Scientist: The target is a DUF1330 domain-containing protein from Gammaproteobacteria: MTLLPVFLHIESSPNLQESQAFQQYIGLAPQLMQQYGGVPIASYDVEEALDGGRSPKAFVVVSFPDREAIYAFFNDPAYQAIIPLRDKAFAHLRFFITSERI

The starting design is a 92-residue minibinder: SKYEKDFEEVKKLLRELKRSRDVDEDLKLAEEILNILIKVAKEIGRKDAVENAKEILKNLPRIIAPMKPFVIMRIKYFLALLEEDDAEREAQ

In silico complex, binder last:
Amino acid sequence: MTLLPVFLHIESSPNLQESQAFQQYIGLAPQLMQQYGGVPIASYDVEEALDGGRSPKAFVVVSFPDREAIYAFFNDPAYQAIIPLRDKAFAHLRFFITSERI
Amino acid sequence: SKYEKDFEEVKKLLRELKRSRDVDEDLKLAEEILNILIKVAKEIGRKDAVENAKEILKNLPRIIAPMKPFVIMRIKYFLALLEEDDAEREAQ
């Protein structure tokens, strides 16, 4: 079997009222992802929600070598310590583990 | 607005940065964008934005290549923050 990465899909809407929390979190979290092999491979601005529902502002896709690496990233005490910053920094934030459809 | 040209220039440079496939070009574009944003933030009086943008600028050589989408996210955050401040000042 060819080694296929797994992905972390991130939907986000930053909270403009929490500038310090946002900058602290985004200054640390990507480096922690990198320690577990996380590599950002795509990002998108959301232009319009076609169904008229709630819309995030952005999507980011980060490849990881396997899902265990994603778990290790989220379970790292250094990441857990900045979750309070994360929860302030974003009005909307969702994380999904995905894989390429075969 | 007094800063409309600056915001439009940042948006233009962001489009170039997103399309770029060259790390040296990425660094140059991101530095140019951040310098414009620092200038606007200083004139508006957002010392927090000035300090945060300078920290990104200091670290750019290390982070731009491996973490470009997150650098772009931080830059777009600053742009949105300054645009909101500018719009509020004009509404008063």

Where do they meet?

Colleague: The binder's fourth helix lies against the target's helical stretch from Ser19 to Gln34, loop residue Leu16, and strand residues including Pro14, Pro40, Asp45 and Val60. All structures and effects on binding here are computed estimates, not measurements.

Scientist: Binder Tyr77, in helix 4, contacts target Pro14, Asn15, Leu16, Ser19 and Phe22, hydrogen bonding to the backbones of Asn15 and Ser19. Does Y77I tend to improve or spoil binding?

Colleague: It is predicted to spoil it badly. Isoleucine keeps target Pro14, Leu16 and Phe22 but loses both hydrogen bonds, while binder Arg74's backbone gains one to target Gln23. These contacts alone may not explain the drop.

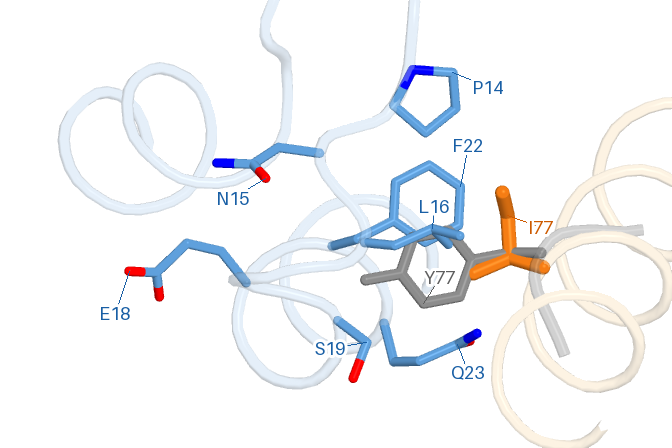
Y77I near target Pro14, Leu16 and Phe22, with the old side chain gray, the new one orange and target residues blue. Dashes in these pictures mark polar contacts in a single prediction; the description keeps to bonds found in a majority of the models.

Scientist: Binder Ile63 grazes target Gln31, and binder loop residue Met67 rests on target Pro30, Gln34 and Pro40. Suppose I63N/M67S were present. Would this be a poorer binder?

Colleague: Yes, a far poorer one in the prediction, with no reliable bound arrangement. Lost packing may contribute, but the blame cannot be divided between the mutations.

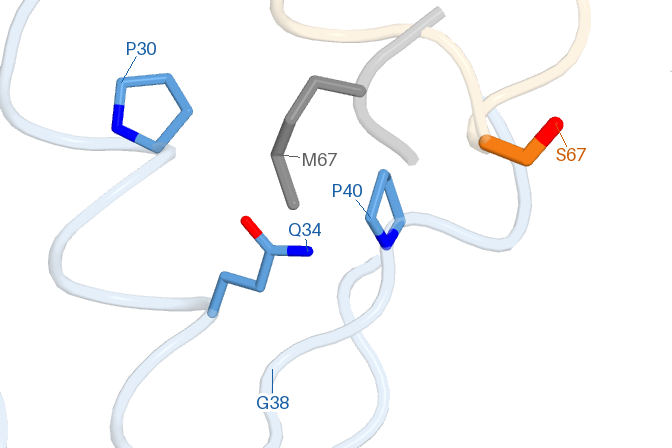
M67S laid onto the earlier pose, near target Pro30, Gln34 and Pro40.

Scientist: With only that methionine changed, does the M67Q variant bind more tightly than the running best?

Colleague: No, much less tightly, as modelled. It has no dependable placement, so there are no new contacts to explain why.

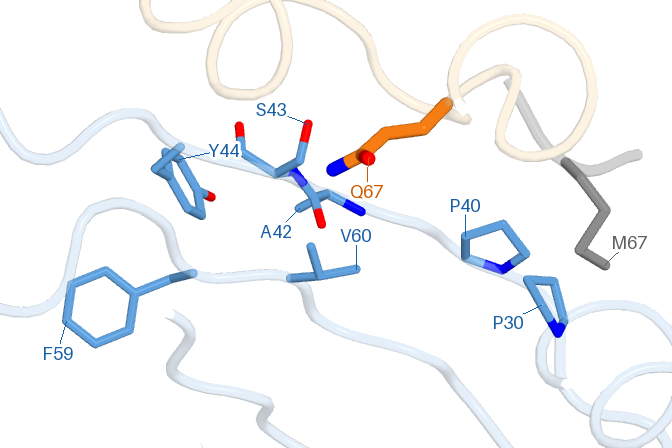
M67Q laid onto the earlier pose, near target Pro30 and Pro40.

Scientist: Binder Asn52, in helix 3, leans on target Gln23. Does N52S make the association less stable?

Colleague: No, predicted stability is about the same. Serine still meets Gln23, so a smaller polar residue seems sufficient. The start remains the running best.

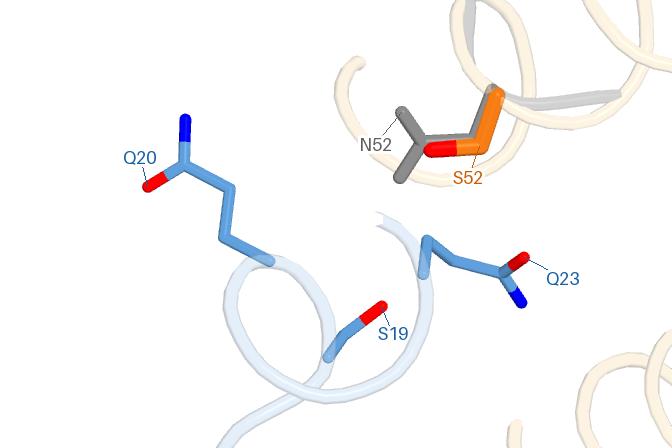
N52S beside target Ser19, Gln20 and Gln23.

Scientist: Binder Arg74, in helix 4, hydrogen bonds to target Gln23 and lies against Ile26. Does R74K help or harm binding?

Colleague: It is expected to harm it severely, leaving no convincing pose. Lysine keeps the charge, so arginine's reach or branched hydrogen-bonding group probably matters.

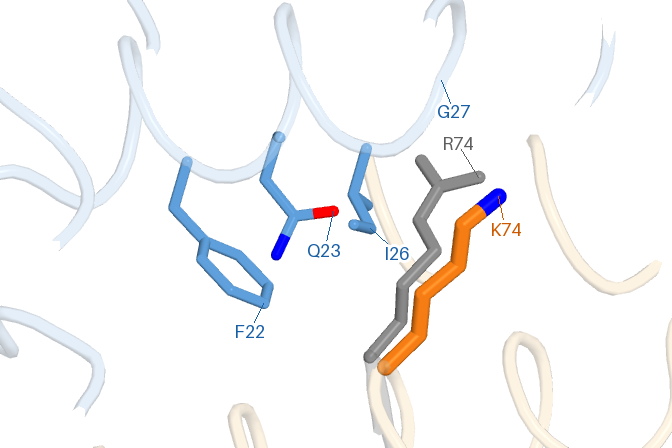
R74K beside target Gln23 and Ile26.

Scientist: Binder Asp48 brushes target Ser19 and Gln20, while binder Phe70 sits against target Pro30, Met33, Pro40 and Val60. Would D48L/F70I make a poorer binder?

Colleague: Yes, a much poorer one by prediction, and its placement is uncertain. Isoleucine may fill that hydrophobic patch less well than a ring, though D48L could also contribute.

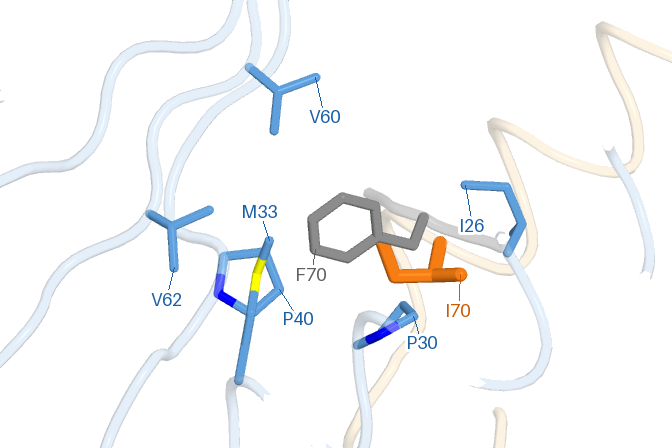
F70I among target Pro30, Met33, Pro40 and Val60.

Scientist: Back at binder Met67, over target Pro30, Gln34 and Pro40, does M67L bind more tightly than the running best?

Colleague: Yes, more tightly in the prediction, and it becomes the running best. Leucine keeps both prolines and trades Gln34 for Gln31, to which binder Arg62 now hydrogen bonds. It may seat the loop better in this particular design.

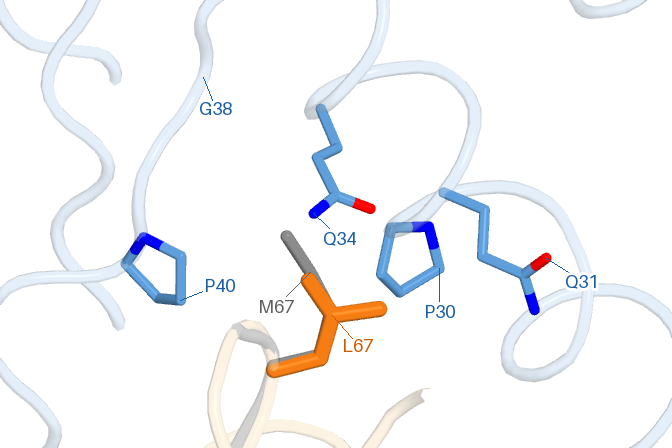
M67L near target Pro30, Gln31, Gln34 and Pro40.

Scientist: Binder Phe70 now touches target Val62 as well as Pro30, Met33, Pro40 and Val60. Does F70Q destabilize the association?

Colleague: Yes, computed stability falls sharply. Glutamine contacts target Ile26 and Pro30 and hydrogen bonds to the backbones of Ile26 and Gly27. Binder Lys18, Arg62 and Leu67 lose their links to target Asp45, Gln31 and Pro30, respectively. New hydrogen bonds apparently cannot replace the ring's nonpolar packing.

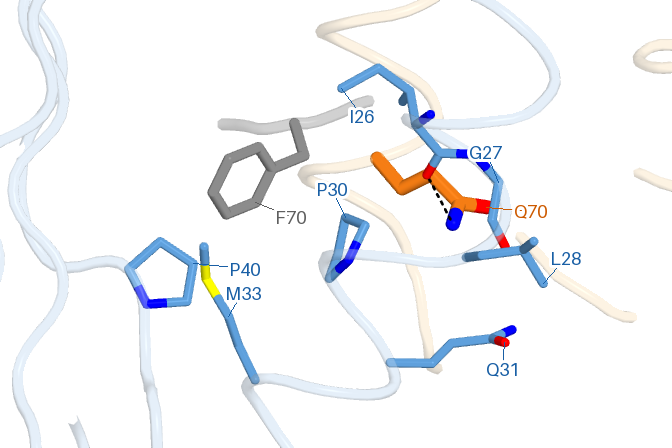
F70Q near target Ile26, Gly27 and Pro30.

Scientist: Binder Tyr77 still lies between target Pro14 and Phe22, and binder Leu81 skims target Leu16 and Ser19. Does Y77E/L81M tend to improve or spoil binding?

Colleague: It spoils predicted binding greatly, and no trustworthy pose emerges. A charge beside those nonpolar residues could be costly, but the glutamate's effect is not isolated.

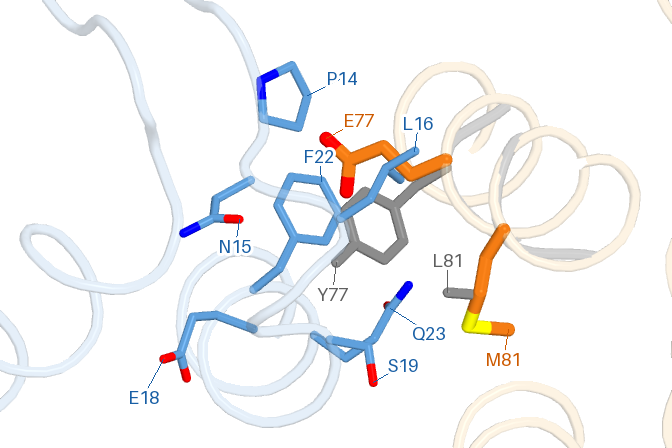
Y77E/L81M laid onto the earlier pose, near target Pro14, Leu16 and Phe22.

Scientist: Suppose the same pair became Y77V/L81V. Would the binder be poorer?

Colleague: No, it is predicted to be better, and both mutations join the running best. Binder Val77 contacts target Pro14 and Phe22 without tyrosine's hydrogen bonds, and binder Val81 stays marginal. Binder Arg74 gains hydrogen bonds with target Gln23 involving each residue's backbone. Smaller side chains may let the helix settle, but given how Y77I fares, neither valine can take sole credit.

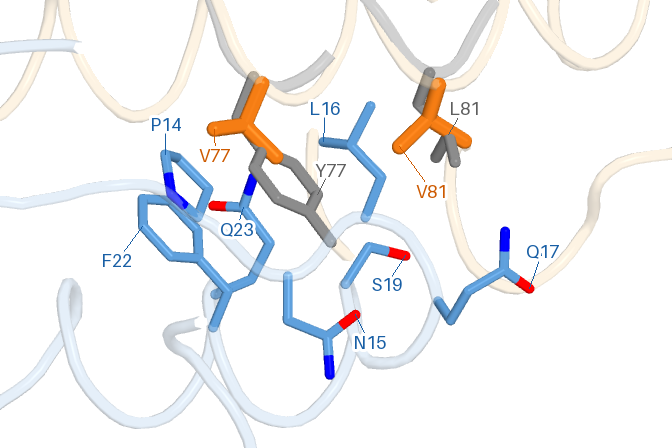
Y77V/L81V near target Pro14, Leu16, Ser19 and Phe22.

Scientist: Next door, binder Phe78 rests on target Gln23. Does the F78I variant bind more tightly than the running best?

Colleague: Yes, modelled binding is tighter, so F78I is carried forward. Isoleucine only grazes Gln23, and binder Arg74 loses its bond to that residue's backbone. The contacts do not explain the gain.

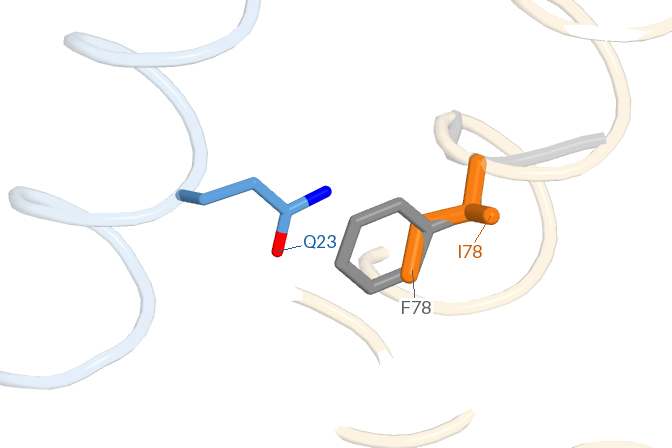
F78I beside target Gln23.

Scientist: Binder Asp85, farther along helix 4, has no consistent target contact. Does D85T make the association less stable?

Colleague: No, expected stability is about the same, and the mutation is not kept. Threonine makes no lasting contact either, which is probably why.

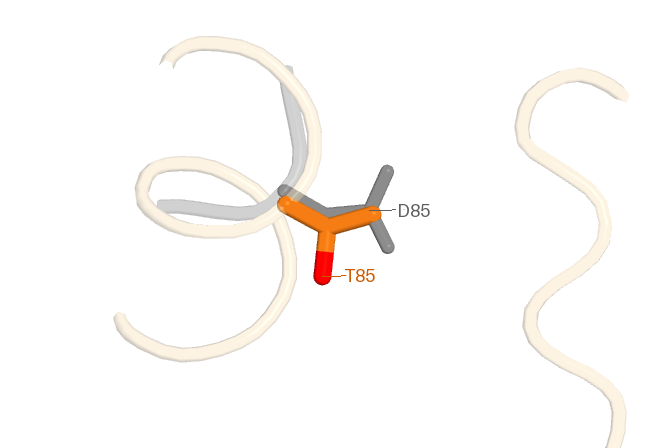
D85T, with no target residue close enough to draw.

Scientist: Binder Arg62, in helix 3, hydrogen bonds to target Gln31. Does R62L improve or spoil binding?

Colleague: It seems to do neither in the prediction, so Arg62 stays. Leucine gives up the contact, suggesting that bond is dispensable.

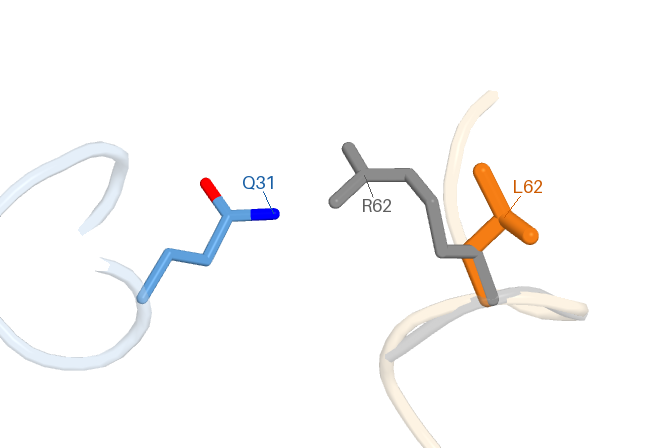
R62L near target Gln31.

Scientist: Binder loop residue Pro66 lightly touches target Gln34 and Pro40, and binder Glu84 brushes target Leu16 and Gln17. With P66K/E84D, would the binder be poorer?

Colleague: Yes, poorer, as computed. Lysine keeps the same faint contacts, while aspartate grazes only Leu16. Losing proline might loosen the loop, and aspartate generally suits helices less than glutamate, so either could be responsible.

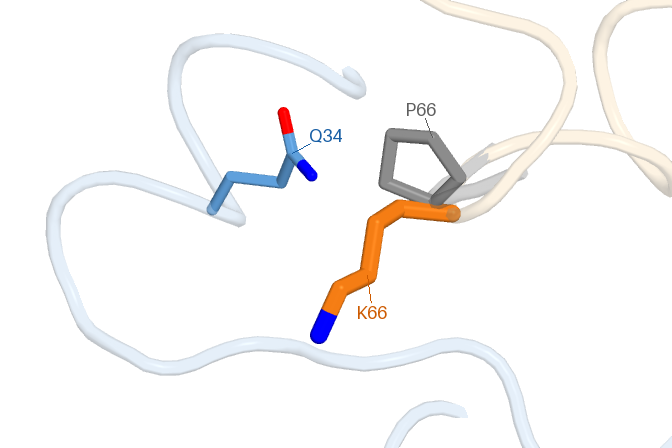
P66K near target Gln34.

Scientist: Binder Leu67 now lies on target Pro30, Gln31 and Gln34. Does the reversal L67M bind more tightly than the running best?

Colleague: No, about as tightly by prediction, so leucine stays. Methionine trades Gln31 for target Pro40, and binder Phe70 picks up target Met33. Leucine's earlier advantage seems to depend on the surrounding sequence.

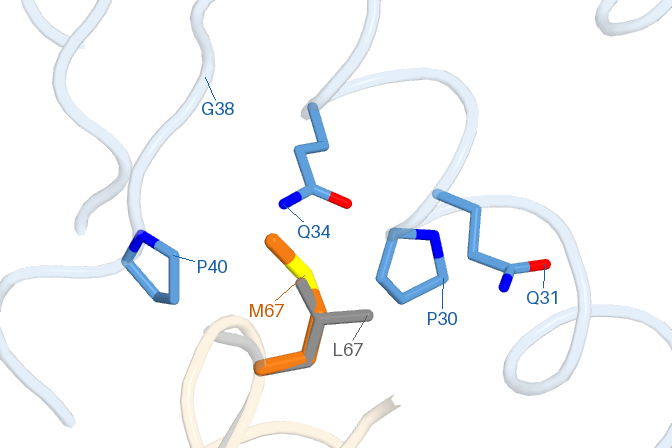
L67M near target Pro30, Gln31, Gln34 and Pro40.

Scientist: Binder Arg74 holds target Gln23 through side chain and backbone and rests on Ile26. Does R74Y make the association less stable?

Colleague: Yes, far less stable, as modelled, with no credible docking. A rigid ring probably cannot reproduce arginine's combination of packing and hydrogen bonding.

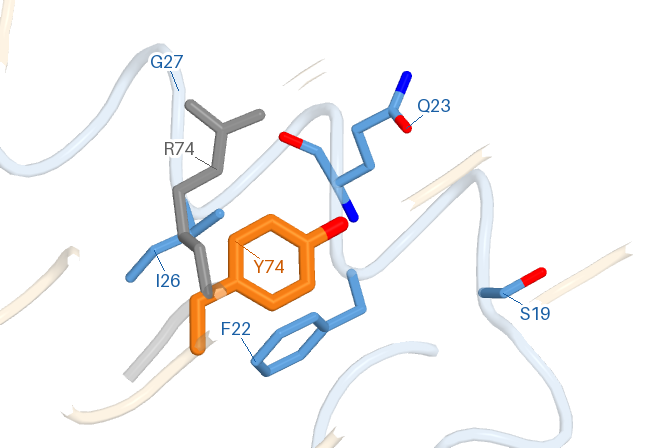
R74Y near target Phe22, Gln23 and Ile26.

Scientist: Binder Asp48 now sits against target Gln20, and binder Ile78 just reaches target Gln23. Does D48W/I78H tend to improve or spoil binding?

Colleague: It is predicted to spoil it severely. Histidine contacts and hydrogen bonds to Gln23, but tryptophan finds no steady partner, and binder Asn52 and Arg62 lose their bonds to target Gln20 and Gln31. Helix 3 may be displaced, though either mutation could be at fault.

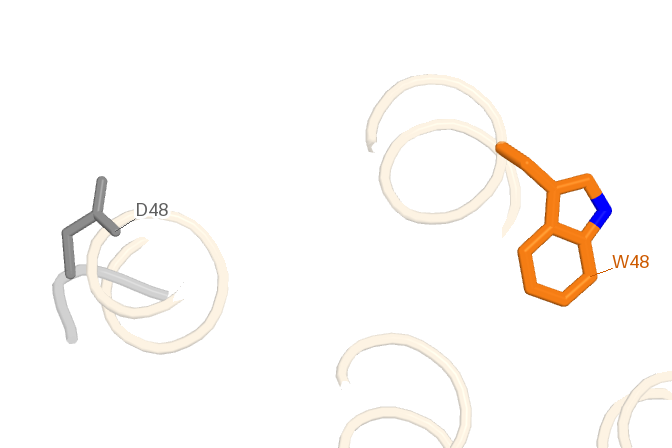
D48W, with the old binder laid onto the new pose and no target residue close enough to draw.

Scientist: Suppose L67N replaced the binder leucine on target Pro30, Gln31 and Gln34. Would that make a poorer binder?

Colleague: No, it is predicted to be about as good, and leucine is retained. Asparagine keeps only Pro30, while binder Phe70 gains target Met33. Extensive packing at position 67 seems unnecessary in this background.

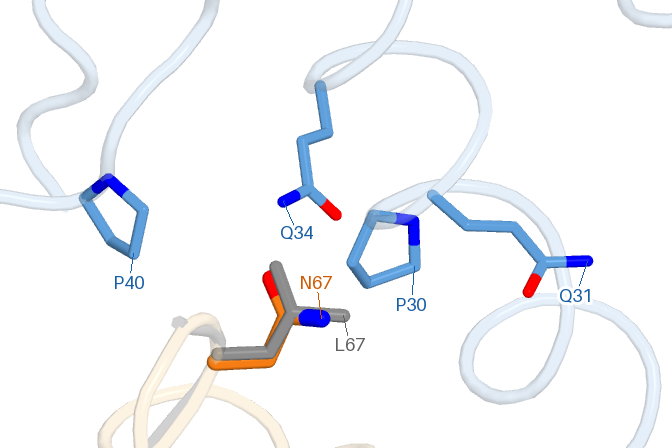
L67N near target Pro30, Gln31 and Gln34.

Scientist: Which design ranks best overall?

Colleague: The one carrying M67L/Y77V/F78I/L81V, with a confidently modelled interface and far better predicted binding than the start: SKYEKDFEEVKKLLRELKRSRDVDEDLKLAEEILNILIKVAKEIGRKDAVENAKEILKNLPRIIAPLKPFVIMRIKVILAVLEEDDAEREAQ

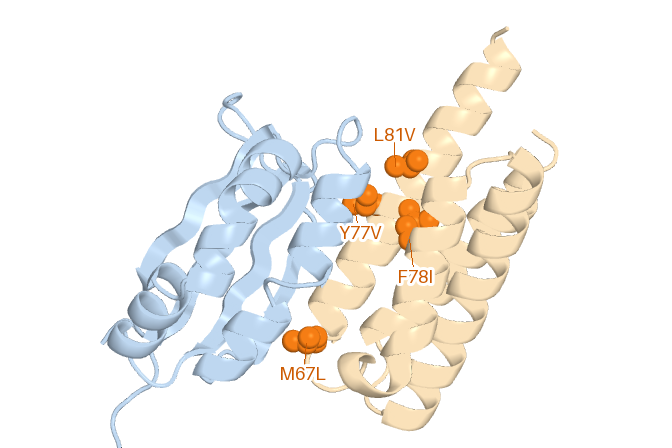
The final complex, with the target pale blue, the binder pale orange and side chains that differ from the start as orange spheres.

Scientist: What does this target want from a binder?

Colleague: The predictions favor two anchors on binder helix 4: an aromatic Phe70 against target Pro30, Pro40, Val60 and Val62, and Arg74 at target Gln23 and Ile26. Around them, binder Pro69, Met73 and Ala80 supply nonpolar packing and Lys76 forms a salt bridge with target Asp45, though no variant tests these.

They also favor valines together at binder positions 77 and 81, and isoleucine at 78. Leucine is a sound choice at 67, where the final background also accepts methionine or asparagine. Positions 52, 62 and 85 tolerate the mutations tried.

The single mutations to avoid are glutamine at 70, lysine or tyrosine at 74 and, at least in the starting background, glutamine at 67 or isoleucine at 77. Above all, the predictions favor preserving the fit of the anchors over adding hydrogen bonds.